Nanobody design against a bacterial 3-oxoacyl-[acyl-carrier-protein] reductase

This site asks a binder to cover greasy side chains while also satisfying the charges and backbone groups scattered among them. It is built largely from loops, with valine, leucine and tyrosine lying close to arginine, lysine and aspartate. The target is a bacterial 3-oxoacyl-[acyl-carrier-protein] reductase, an enzyme of fatty acid synthesis, and the binder is a 121-residue nanobody. All structures and binding outcomes here come from computation, not from measurement.

Target sequence: MFRLDGKVALVTGGTRGIGRSCSELLAQAGARVVMAYRGNAEAAQEAVAAIEAAGGQAEAVQLDVADGAAVDAVIKDVTKRLGGLDILVNNAGIARDQLLLRVKQDEIDQTFATNVAGAIYCAKAAIRPMMRAKAGRIINLSSVVGETGNPGQVVYSASKAALLGLTKTLAREYASRGITVNAVAPGYIDTDMTSSLSDEIKEGIVSSTPLGRVGRPEEVAAAVLFLASDEAGYVTGQTIRVNGGMYV

Starting nanobody: QVQLQESGGGLVQAGGSLRLSCAASGRTSSIADIGWFRQAPGTEREFVAAIDWSDGDSYYADSVKGRFTISIDKAKNTVYLQMNSLKPEDTAVYYCAALARIFEYFLKLYWGQGTQVTVSS

The predicted pose of the binder on its target:
């Protein structure tokens, strides 16, 4: 159950944080995982080695998802070498942190190019092999702030909200081809494994999150694994919120 | 995780100058943006000026542009608002506000207690 044997997966931003946990869990479930990363080759090789040491299959590829031509080239190569592309996890993203009146045009453009256009480019390129296979899974990593907003994060929140709209549209357009498209919207997730949080931050988490703690990257990855599986074949156009109850 | 303490408010005659200070403490390395808002009685809190903690890029409300200057002393973790050519309309409680990262991709807006600035005619 929830096995991915023989599946080929691409995880953008797949070598660190939530993306790395997705890559690890998909590989553990039997998928061959291609992890896209932008600039940290050492983290990418460490992630490949960790998956291989655990008995999984992985490779890493450098890819800036904001470059549509590069996205086309990478996905074409993956499809040719690995015999298809069954699972796309759109996890690559950036944030620029500013008060509204200091937000600059180039920061808006860069964030939308990566978080929104990059997801569209990857979905566009992945659809062709998925249509040929008459099967596919596209999972878009949104954020709780895409639904709630958050002061000081207007550009990031808008970009993550945009993923919900494109999820719904692509789900409707490609359902007849056996392709499902869904989103996962994480809340507070401890991706850095940083040491102690201050008592103030811990109290804030308890007061805002019914489960009283931050989530683990593996808990987000579990939702992604479910959506990637054959068992999720009737789930499309949906958003799974993984946020400990902070937003329902 | 970030605490903000304003100082430097007071009474000044129109045309005068005043410098506000905002001392930041706690996890000041997490601050992305910091600045000043003000609120006069019976009005909504309004933006005055803000500055990028890392590169010093700044922005001013039109009503204060050319008269007010925001600056950072990172060694002291302190943001200053130099207010010149003050007008009675500048009378307000001035609040320091910092936008700081609490988790990857999550920020929180922190507020100071405010300092009163009164400009007499």
């Amino acid at each position: 159950m929830f096995r991915l044997d023989g599946k080929v997966a691409l995880v953008t931003g797949g070598t660190r944080g939530i993306g790395r946990s997705c890559s690890e869990l998909l590989a553990q479930a039997g998928a061959r995982v291609v992890m896209a990363y932008r600039g940290n080759a050492e983290a990418a090789q460490e992630a490949v080695a960790a998956i291989e040491a655990a008995g999984g299959q992985a490779e890493a590829v450098q890819l800036d998802v904001a470059d549509g031509a590069a996205v086309d080239a990478v996905i074409k190569d993956v499809t040719k070498r690995l015999g298809g592309l069954d699972i796309l996890v759109n996890n690559a993203g950036i944030a620029r942190d500013q008060l509204l009146l200091r937000v600059k045009q180039d920061e808006i453009d860069q964030t939308f190019a990566t978080n929104v256009a990059g997801a569209i480019y990857c979905a566009k390129a992945a659809i062709r092999p998925m249509m040929r296979a008459k099967a596919g899974r596209i999972i878009n990593l949104s954020s709780v702030v895409g639904e709630t907003g958050n002061p000081g994060q207007v550009v990031y929140s808008a970009s993550k909200a945009a993923l919900l709209g494109l999820t719904k549209t692509l789900a409707r357009e490609y359902a007849s081809r056996g392709i499902t498209v869904n989103a996962v919207a994480p809340g507070y997730i401890d991706t850095d494994m940083t040491s102690s949080l201050s008592d103030e931050i811990k109290e804030g988490i308890v007061s805002s999150t019914p489960l009283g703690r931050v989530g683990r990257p593996e808990e987000v990855a579990a939702a992604v694994l479910f959506l990637a599986s054959d068992e999720a074949g009737y789930v499309t156009g949906q958003t799974i919120r993984v946020n400990g109850g902070m937003y329902v | 995780q970030v605490q903000l303490q304003e100082s430097g408010g007071g009474l000044v005659q129109a045309g005068g100058s005043l410098r506000l200070s905002c001392a930041a403490s706690g996890r000041t390395s997490s601050i992305a943006d910091i600045g000043w808002f003000r609120q006069a009685p019976g009005t909504e809190r309004e933006f005055v000026a803000a500055i990028d903690w890392s590169d010093g890029d700044s922005y001013y409300a039109d009503s204060v542009k050319g008269r007010f200057t925001i600056s950072i002393d990172k060694a002291k973790n302190t943001v200053y608002l130099q207010m010149n050519s003050l007008k009675p309309e500048d009378t307000a409680v001035y609040y320091c506000a910092a936008l700081a990262r609490i988790f990857e991709y999550f920020l929180k807006l922190y507020w100071g207690q405010g300092t009163q600035v009164t400009v007499s005619s």

Numbering runs sequentially along each chain and follows no antibody scheme. Every change is in the binder, and each variant is built on and compared with the current lead, initially the starting design.

1. Asp52Glu/Asp57Glu lengthens two CDR2 acids. Both aspartates form salt bridges with target Arg102, and Asp57 also pairs with target Lys104. The modelled interface deteriorates, so the starting design stays. Both glutamates pair with Lys104 and lose Arg102, while Glu52 hydrogen-bonds to target Gln98 but comes close to target Glu107. The longer chains probably overshoot the arginine and add repulsion.

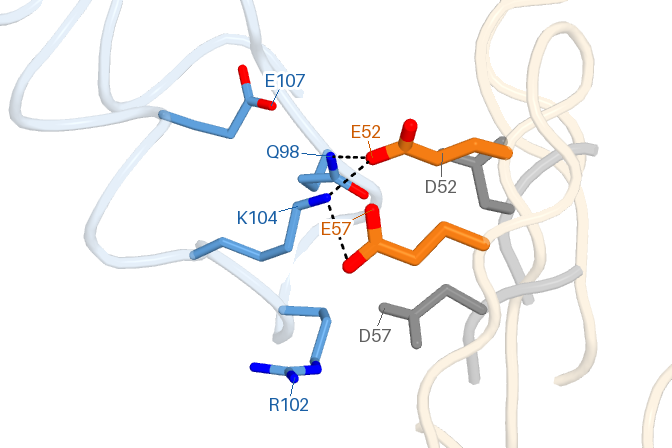
Asp52Glu/Asp57Glu beside target Gln98, Arg102, Lys104 and Glu107, with old side chains gray, new ones orange and target residues blue. These views use one predicted model apiece and draw its polar contacts as dashes; some don't hold up in repeat predictions, and the text doesn't count them.

2. Ala32Leu/Asp52Ser alters a CDR1 alanine that grazes target Asp97 and removes one of the acids paired with target Arg102. The pair is predicted to strengthen binding and becomes the current lead. Leu32 and Ser52 only brush those same partners, and binder Arg27 loses a hydrogen bond, so the contacts do not explain the gain. With binder Asp33 and Asp57 still serving the arginine, a third acid may be unnecessary.

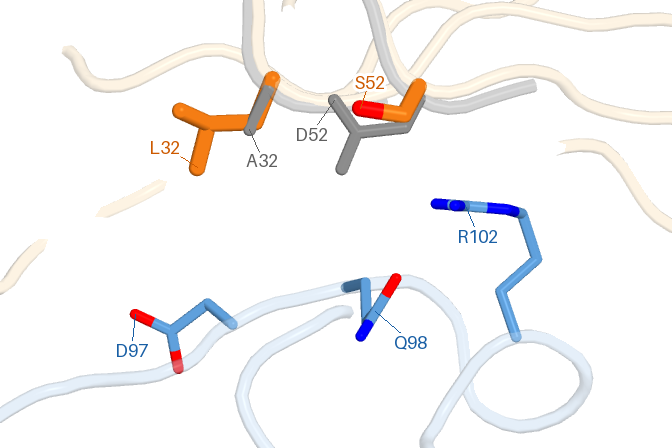
Ala32Leu/Asp52Ser with target Asp97, Gln98 and Arg102.

3. Phe103Thr/Phe106His replaces two CDR3 rings. Phe103 lies against target Tyr188, Ile189, Thr194, Leu197, Ile205 and Val214, and Phe106 against target Val144, Val145, Gly187 and Tyr188. This is expected to hurt and is set aside. Thr103 keeps only Tyr188, and His106 only Val144 and Tyr188. Smaller, more polar side chains probably leave this hydrophobic surface poorly covered.

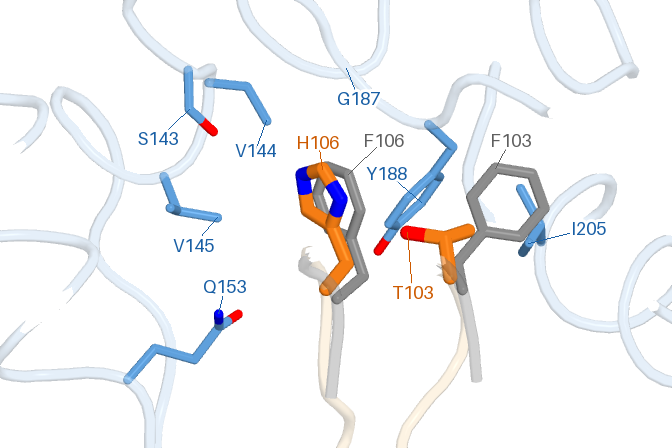
Phe103Thr/Phe106His among target Val144, Val145, Gly187, Tyr188 and Ile205.

4. In Asp33Glu/Ser52Ile, the CDR1 aspartate being replaced packs on target Gln98, hydrogen-bonds to the backbone of target Leu99 and pairs with target Arg102, which Ser52 just skims. Predicted binding weakens sharply, and the lead stands. The variant cannot be placed on the target with confidence. A longer acid could upset those polar bonds, or isoleucine could crowd the arginine.

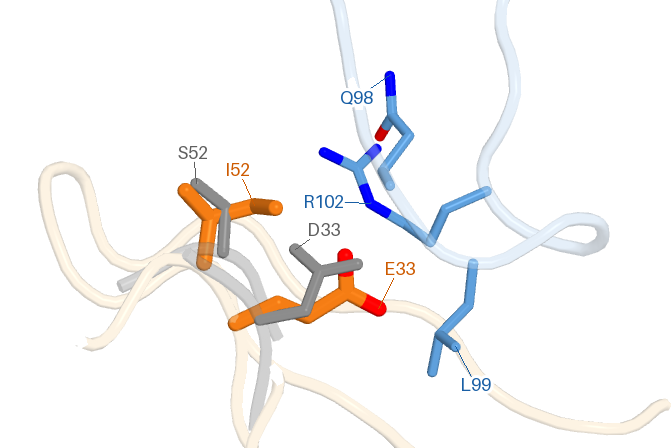
Asp33Glu/Ser52Ile near target Gln98, Leu99 and Arg102.

5. Leu99Pro changes the binder's CDR3 leucine that rests on target Gln98 and Gly152. On its own it is expected to hurt badly, and it is dropped. No reliable binding geometry emerges. Proline shortens the side chain and restricts the backbone, so it may both remove packing and distort the loop.

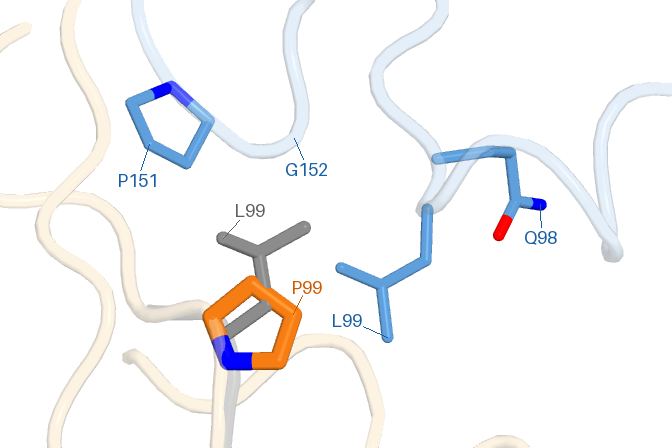
Leu99Pro with target Gln98, Leu99, Pro151 and Gly152.

6. Leu32Tyr/Leu99Met exchanges the leucine at the edge of target Asp97 and the one against target Gln98 and Gly152. The modelled interface deteriorates severely, leaving the lead as it is. Again there is no trustworthy placement from which to read contacts. Methionine may not reproduce leucine's branched shape, but the bulky tyrosine could equally be responsible.

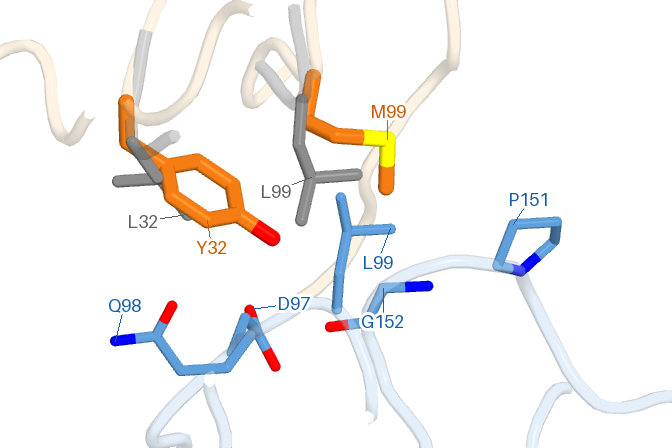
Leu32Tyr/Leu99Met beside target Asp97, Gln98, Leu99, Pro151 and Gly152.

7. Leu32Phe/Leu107Ile involves two neighbours of target Asp97. Leu32 hardly reaches it, while Leu107 in CDR3 packs on it and on target Gln153, making backbone hydrogen bonds to target Asn150 and Gln153. The variant is predicted to weaken binding and is not kept. Phe32 now packs on Asp97 and binder Arg101 gains a salt bridge there, but Ile107 loses the Gln153 hydrogen bond. Binder Leu99 also loses its packing, and Asp33 its bond to the target backbone, suggesting that the new shapes displace their neighbours.

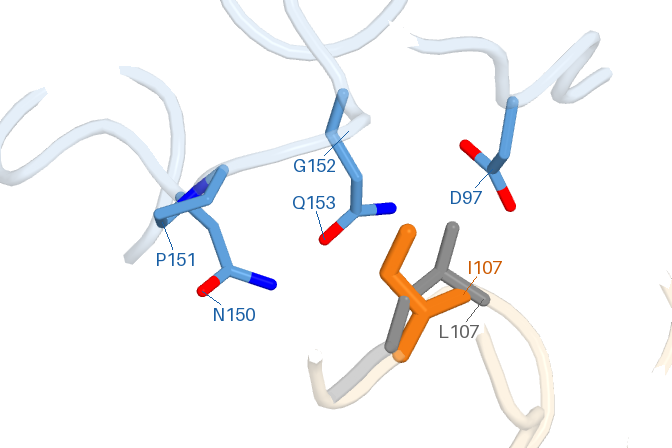
Leu107Ile with target Asp97, Asn150, Pro151, Gly152 and Gln153.

8. Phe103Ile swaps the ring lying across target Tyr188, Ile189, Thr194, Leu197, Ile205 and Val214 for a branched aliphatic chain. The modelled interface improves, and this becomes the current lead. Ile103 gives up Thr194 and Ile205, keeps the others and adds target Asp190. An aromatic ring seems unnecessary here, and a compact hydrophobe may sit more comfortably against the loop.

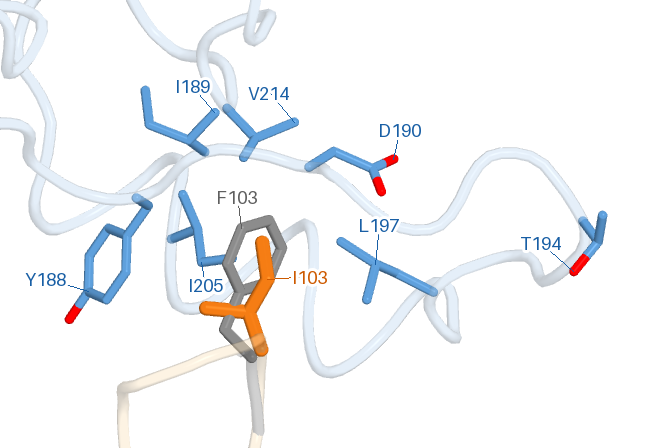
Phe103Ile among target Tyr188, Ile189, Asp190, Thr194, Leu197, Ile205 and Val214.

9. Ile103Ala/Phe106Met trims that isoleucine, which spans target Tyr188 to Asp190, Leu197 and Val214, and replaces the ring over target Val144, Val145, Gly187 and Tyr188. A large loss of binding is predicted, so the lead is retained. Ala103 makes only glancing contacts, whereas Met106 keeps everything but Gly187. Lost volume at 103 is the likelier cause, although the changes are not separated.

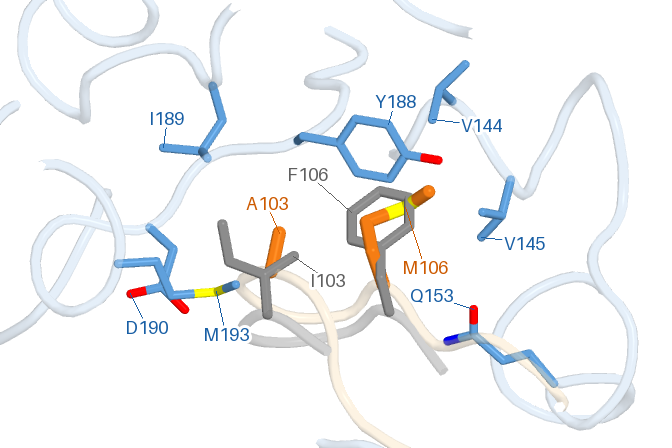
Ile103Ala/Phe106Met with target Val144, Val145, Tyr188, Ile189, Asp190 and Met193.

10. Ser29Phe/Tyr59His combines a CDR1 serine that has no steady target contact with a CDR2 tyrosine lying on target Leu101 and Arg102. Predicted binding is essentially unchanged, and the lead stays. Phe29 finds no lasting partner, and His59 keeps both contacts. Either ring appears adequate at 59.

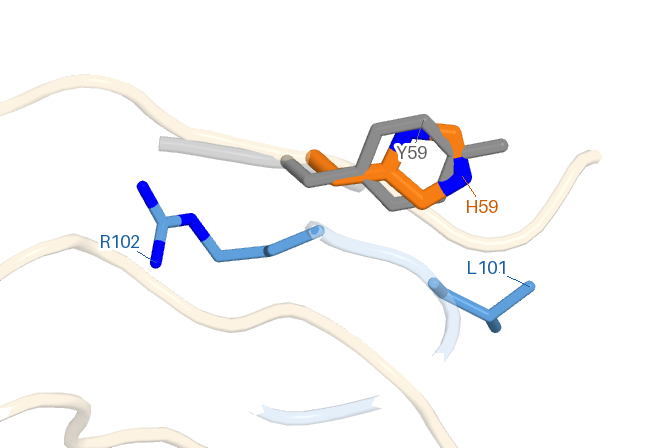
Tyr59His against target Leu101 and Arg102.

11. Leu32Glu/Glu104Gln puts an acid where leucine brushes target Asp97, and neutralizes the CDR3 glutamate that pairs with target Arg16 and hydrogen-bonds to target Thr191. These changes are expected to hurt and are not adopted. Gln104 keeps the hydrogen bond but loses the salt bridge, while Glu32 makes no steady contact. The missing ion pair is a plausible cause, though repulsion between Glu32 and Asp97 could contribute.

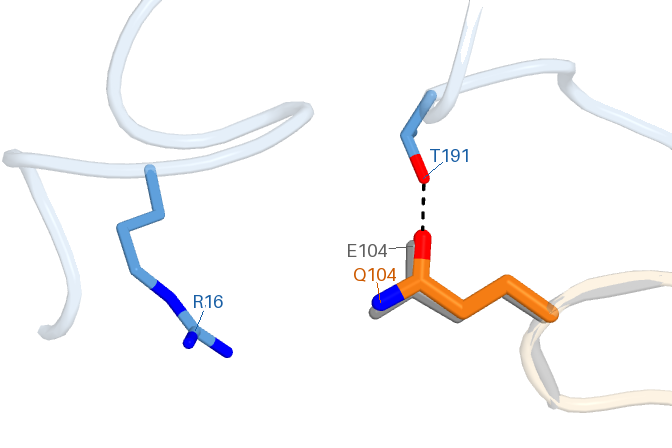
Glu104Gln with target Arg16 and Thr191.

12. Tyr105Phe/Leu107Ala removes the hydroxyl from a CDR3 ring packed on target Ala95 and Tyr156, and shortens the leucine against target Gln153. Both residues hydrogen-bond to Gln153 through their backbone, and Leu107 also to target Asn150. The pair is predicted to strengthen binding and is carried forward as the current lead. Those bonds survive, Phe105 adds packing on target Ile94, and binder Leu99 reaches target Asp97. Shedding a hydroxyl and some bulk may let the loop settle closer, but neither change can be credited alone.

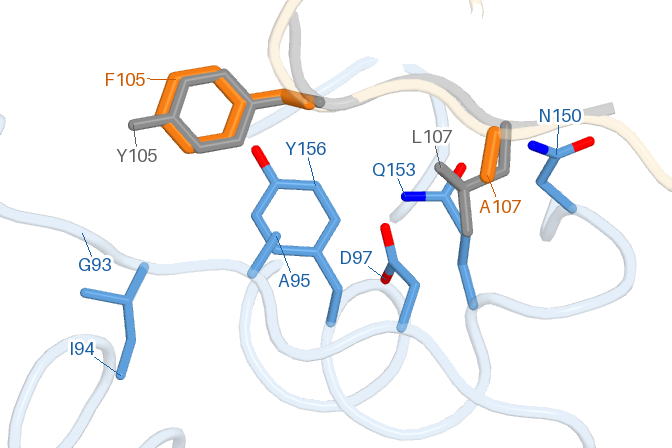
Tyr105Phe/Leu107Ala beside target Ile94, Ala95, Asp97, Asn150, Gln153 and Tyr156.

13. Leu99His puts a polar ring in place of the binder leucine now packed on target Asp97, Gln98 and Gly152. The modelled interface deteriorates greatly, and the leucine stays. His99 loses Gln98, and binder Asp33 loses its hold on target Gln98 and Leu99, including the hydrogen bond. The leucine therefore seems to support the neighbouring CDR1 contacts as well as making its own.

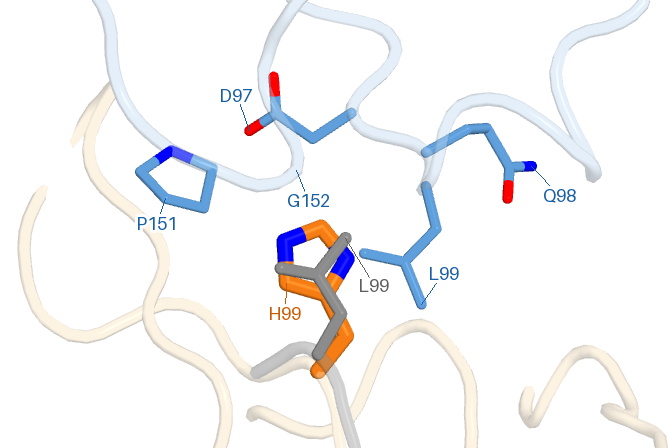
Leu99His with target Asp97, Gln98, Leu99, Pro151 and Gly152.

14. Asp33Lys/Phe106Trp reverses the charge paired with target Arg102 and enlarges the ring on target Val144, Val145, Gly187 and Tyr188. This is expected to hurt considerably, and the lead holds. Trp106 adds contacts with target Asn150 and Met246 and a hydrogen bond to the Gly187 backbone. Lys33 bonds to the backbone of target Asp97, but the salt bridge is gone, as is binder Asp57's backbone bond to Arg102. Charge reversal is the more obvious suspect, though tryptophan is never tested alone.

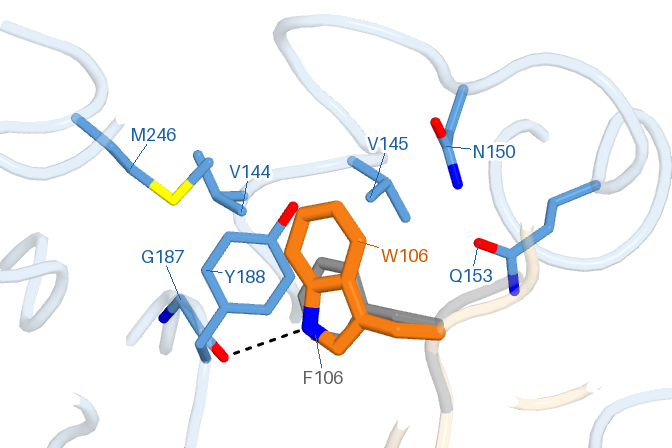
Phe106Trp among target Val144, Val145, Asn150, Gly187, Tyr188 and Met246.

15. Leu99Lys/Ile102Val places a charge at the position resting on target Asp97, Gln98 and Gly152, and shortens the CDR3 isoleucine on target Ile201. Binding is predicted to weaken drastically, so neither change is kept. The model gives no dependable arrangement of the complex. Despite the nearby aspartate, lysine probably cannot replace leucine's packing, and valine may cost some more.

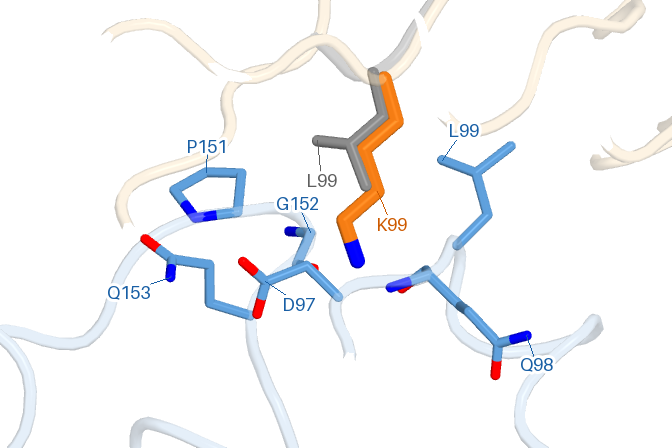
Leu99Lys, laid onto the earlier design's pose, with target Asp97, Gln98, Leu99, Pro151, Gly152 and Gln153.

16. Leu32Ser/Leu99Gly shrinks the leucine grazing target Asp97 and deletes the side chain against target Asp97, Gln98 and Gly152. The modelled interface deteriorates markedly, and the variant is discarded. Ser32 hydrogen-bonds to the Asp97 backbone, but Gly99 only skims target Leu99. The nanobody shifts, and its Asp33 loses the salt bridge to target Arg102, again suggesting that leucine at 99 helps hold the binder in register.

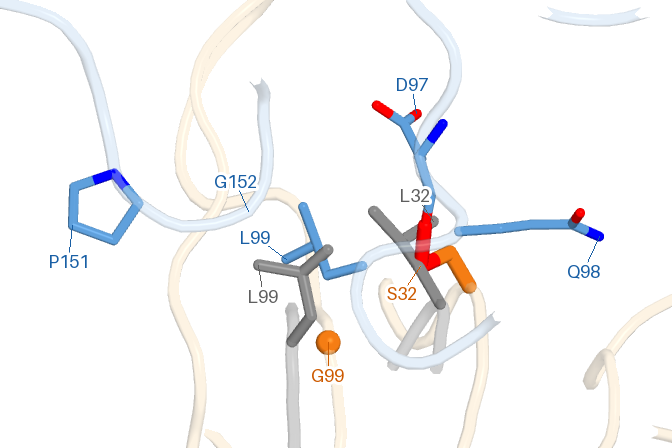
Leu32Ser/Leu99Gly near target Asp97, Gln98, Leu99, Pro151 and Gly152.

17. Ile102Ala/Leu109Lys cuts back the isoleucine on target Ile201 and adds a charge at a CDR3 position in slight contact with target Leu99. The pair is predicted to weaken binding substantially and is not taken up. Ala102 scarcely reaches target Leu197 and Ile201, binder Ile103 loses target Asp190, and Lys109 packs on target Leu99. Thinner hydrophobic cover and a charge beside a leucine could both contribute.

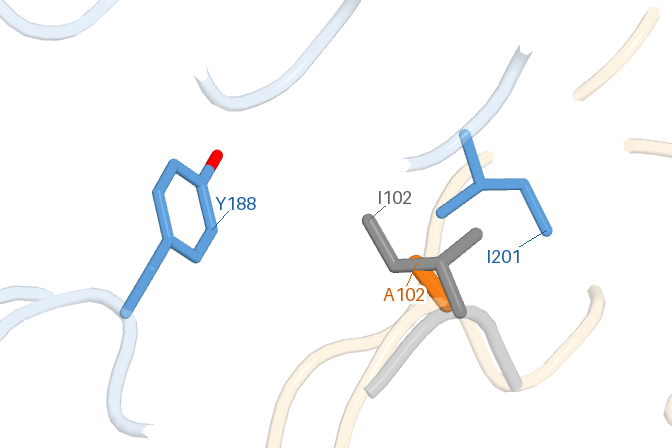
Ile102Ala with target Tyr188 and Ile201.

The best design overall is variant 12, carrying Ala32Leu/Asp52Ser/Phe103Ile/Tyr105Phe/Leu107Ala. It is predicted to bind far better than the starting nanobody, and its interface is modelled with confidence.

Final nanobody: QVQLQESGGGLVQAGGSLRLSCAASGRTSSILDIGWFRQAPGTEREFVAAISWSDGDSYYADSVKGRFTISIDKAKNTVYLQMNSLKPEDTAVYYCAALARIIEFFAKLYWGQGTQVTVSS

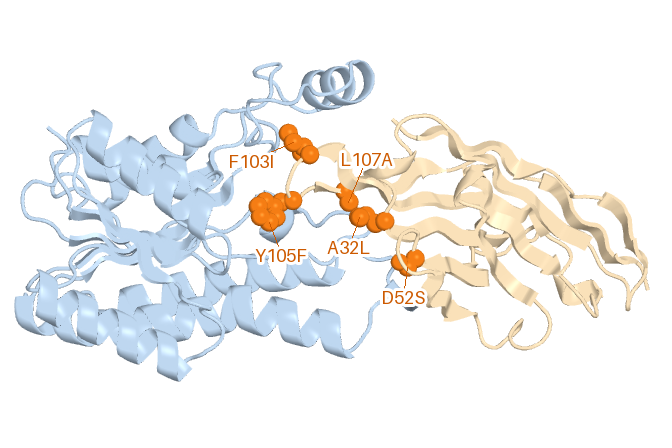
The whole final complex, with the target pale blue, the binder pale orange and the side chains that differ from the start as orange spheres.

The predictions favor a hydrophobic CDR3 of carefully matched size. They call for leucine at binder position 99 against target Asp97, Gln98 and Gly152, isoleucine at 102 on target Ile201, and isoleucine at 103 on target Tyr188 and Leu197. Phenylalanine suits 105, against target Ile94, Ala95 and Tyr156, and 106, against target Val144 and Val145. Alanine suffices at 107, where the backbone makes the hydrogen bonds to target Asn150 and Gln153.

Around that core they favor well-placed acids: binder Asp33 and Asp57 at target Arg102, with Asp57 also reaching Lys104, and binder Glu104 at target Arg16. Binder position 52 can be small and neutral, and 59 accepts tyrosine or histidine. The clearest thing to avoid is replacing binder Leu99. Evidence from paired changes also argues against lengthening, neutralizing or reversing those acids, putting an aromatic ring at 32, and cutting 102 or 103 down to small side chains.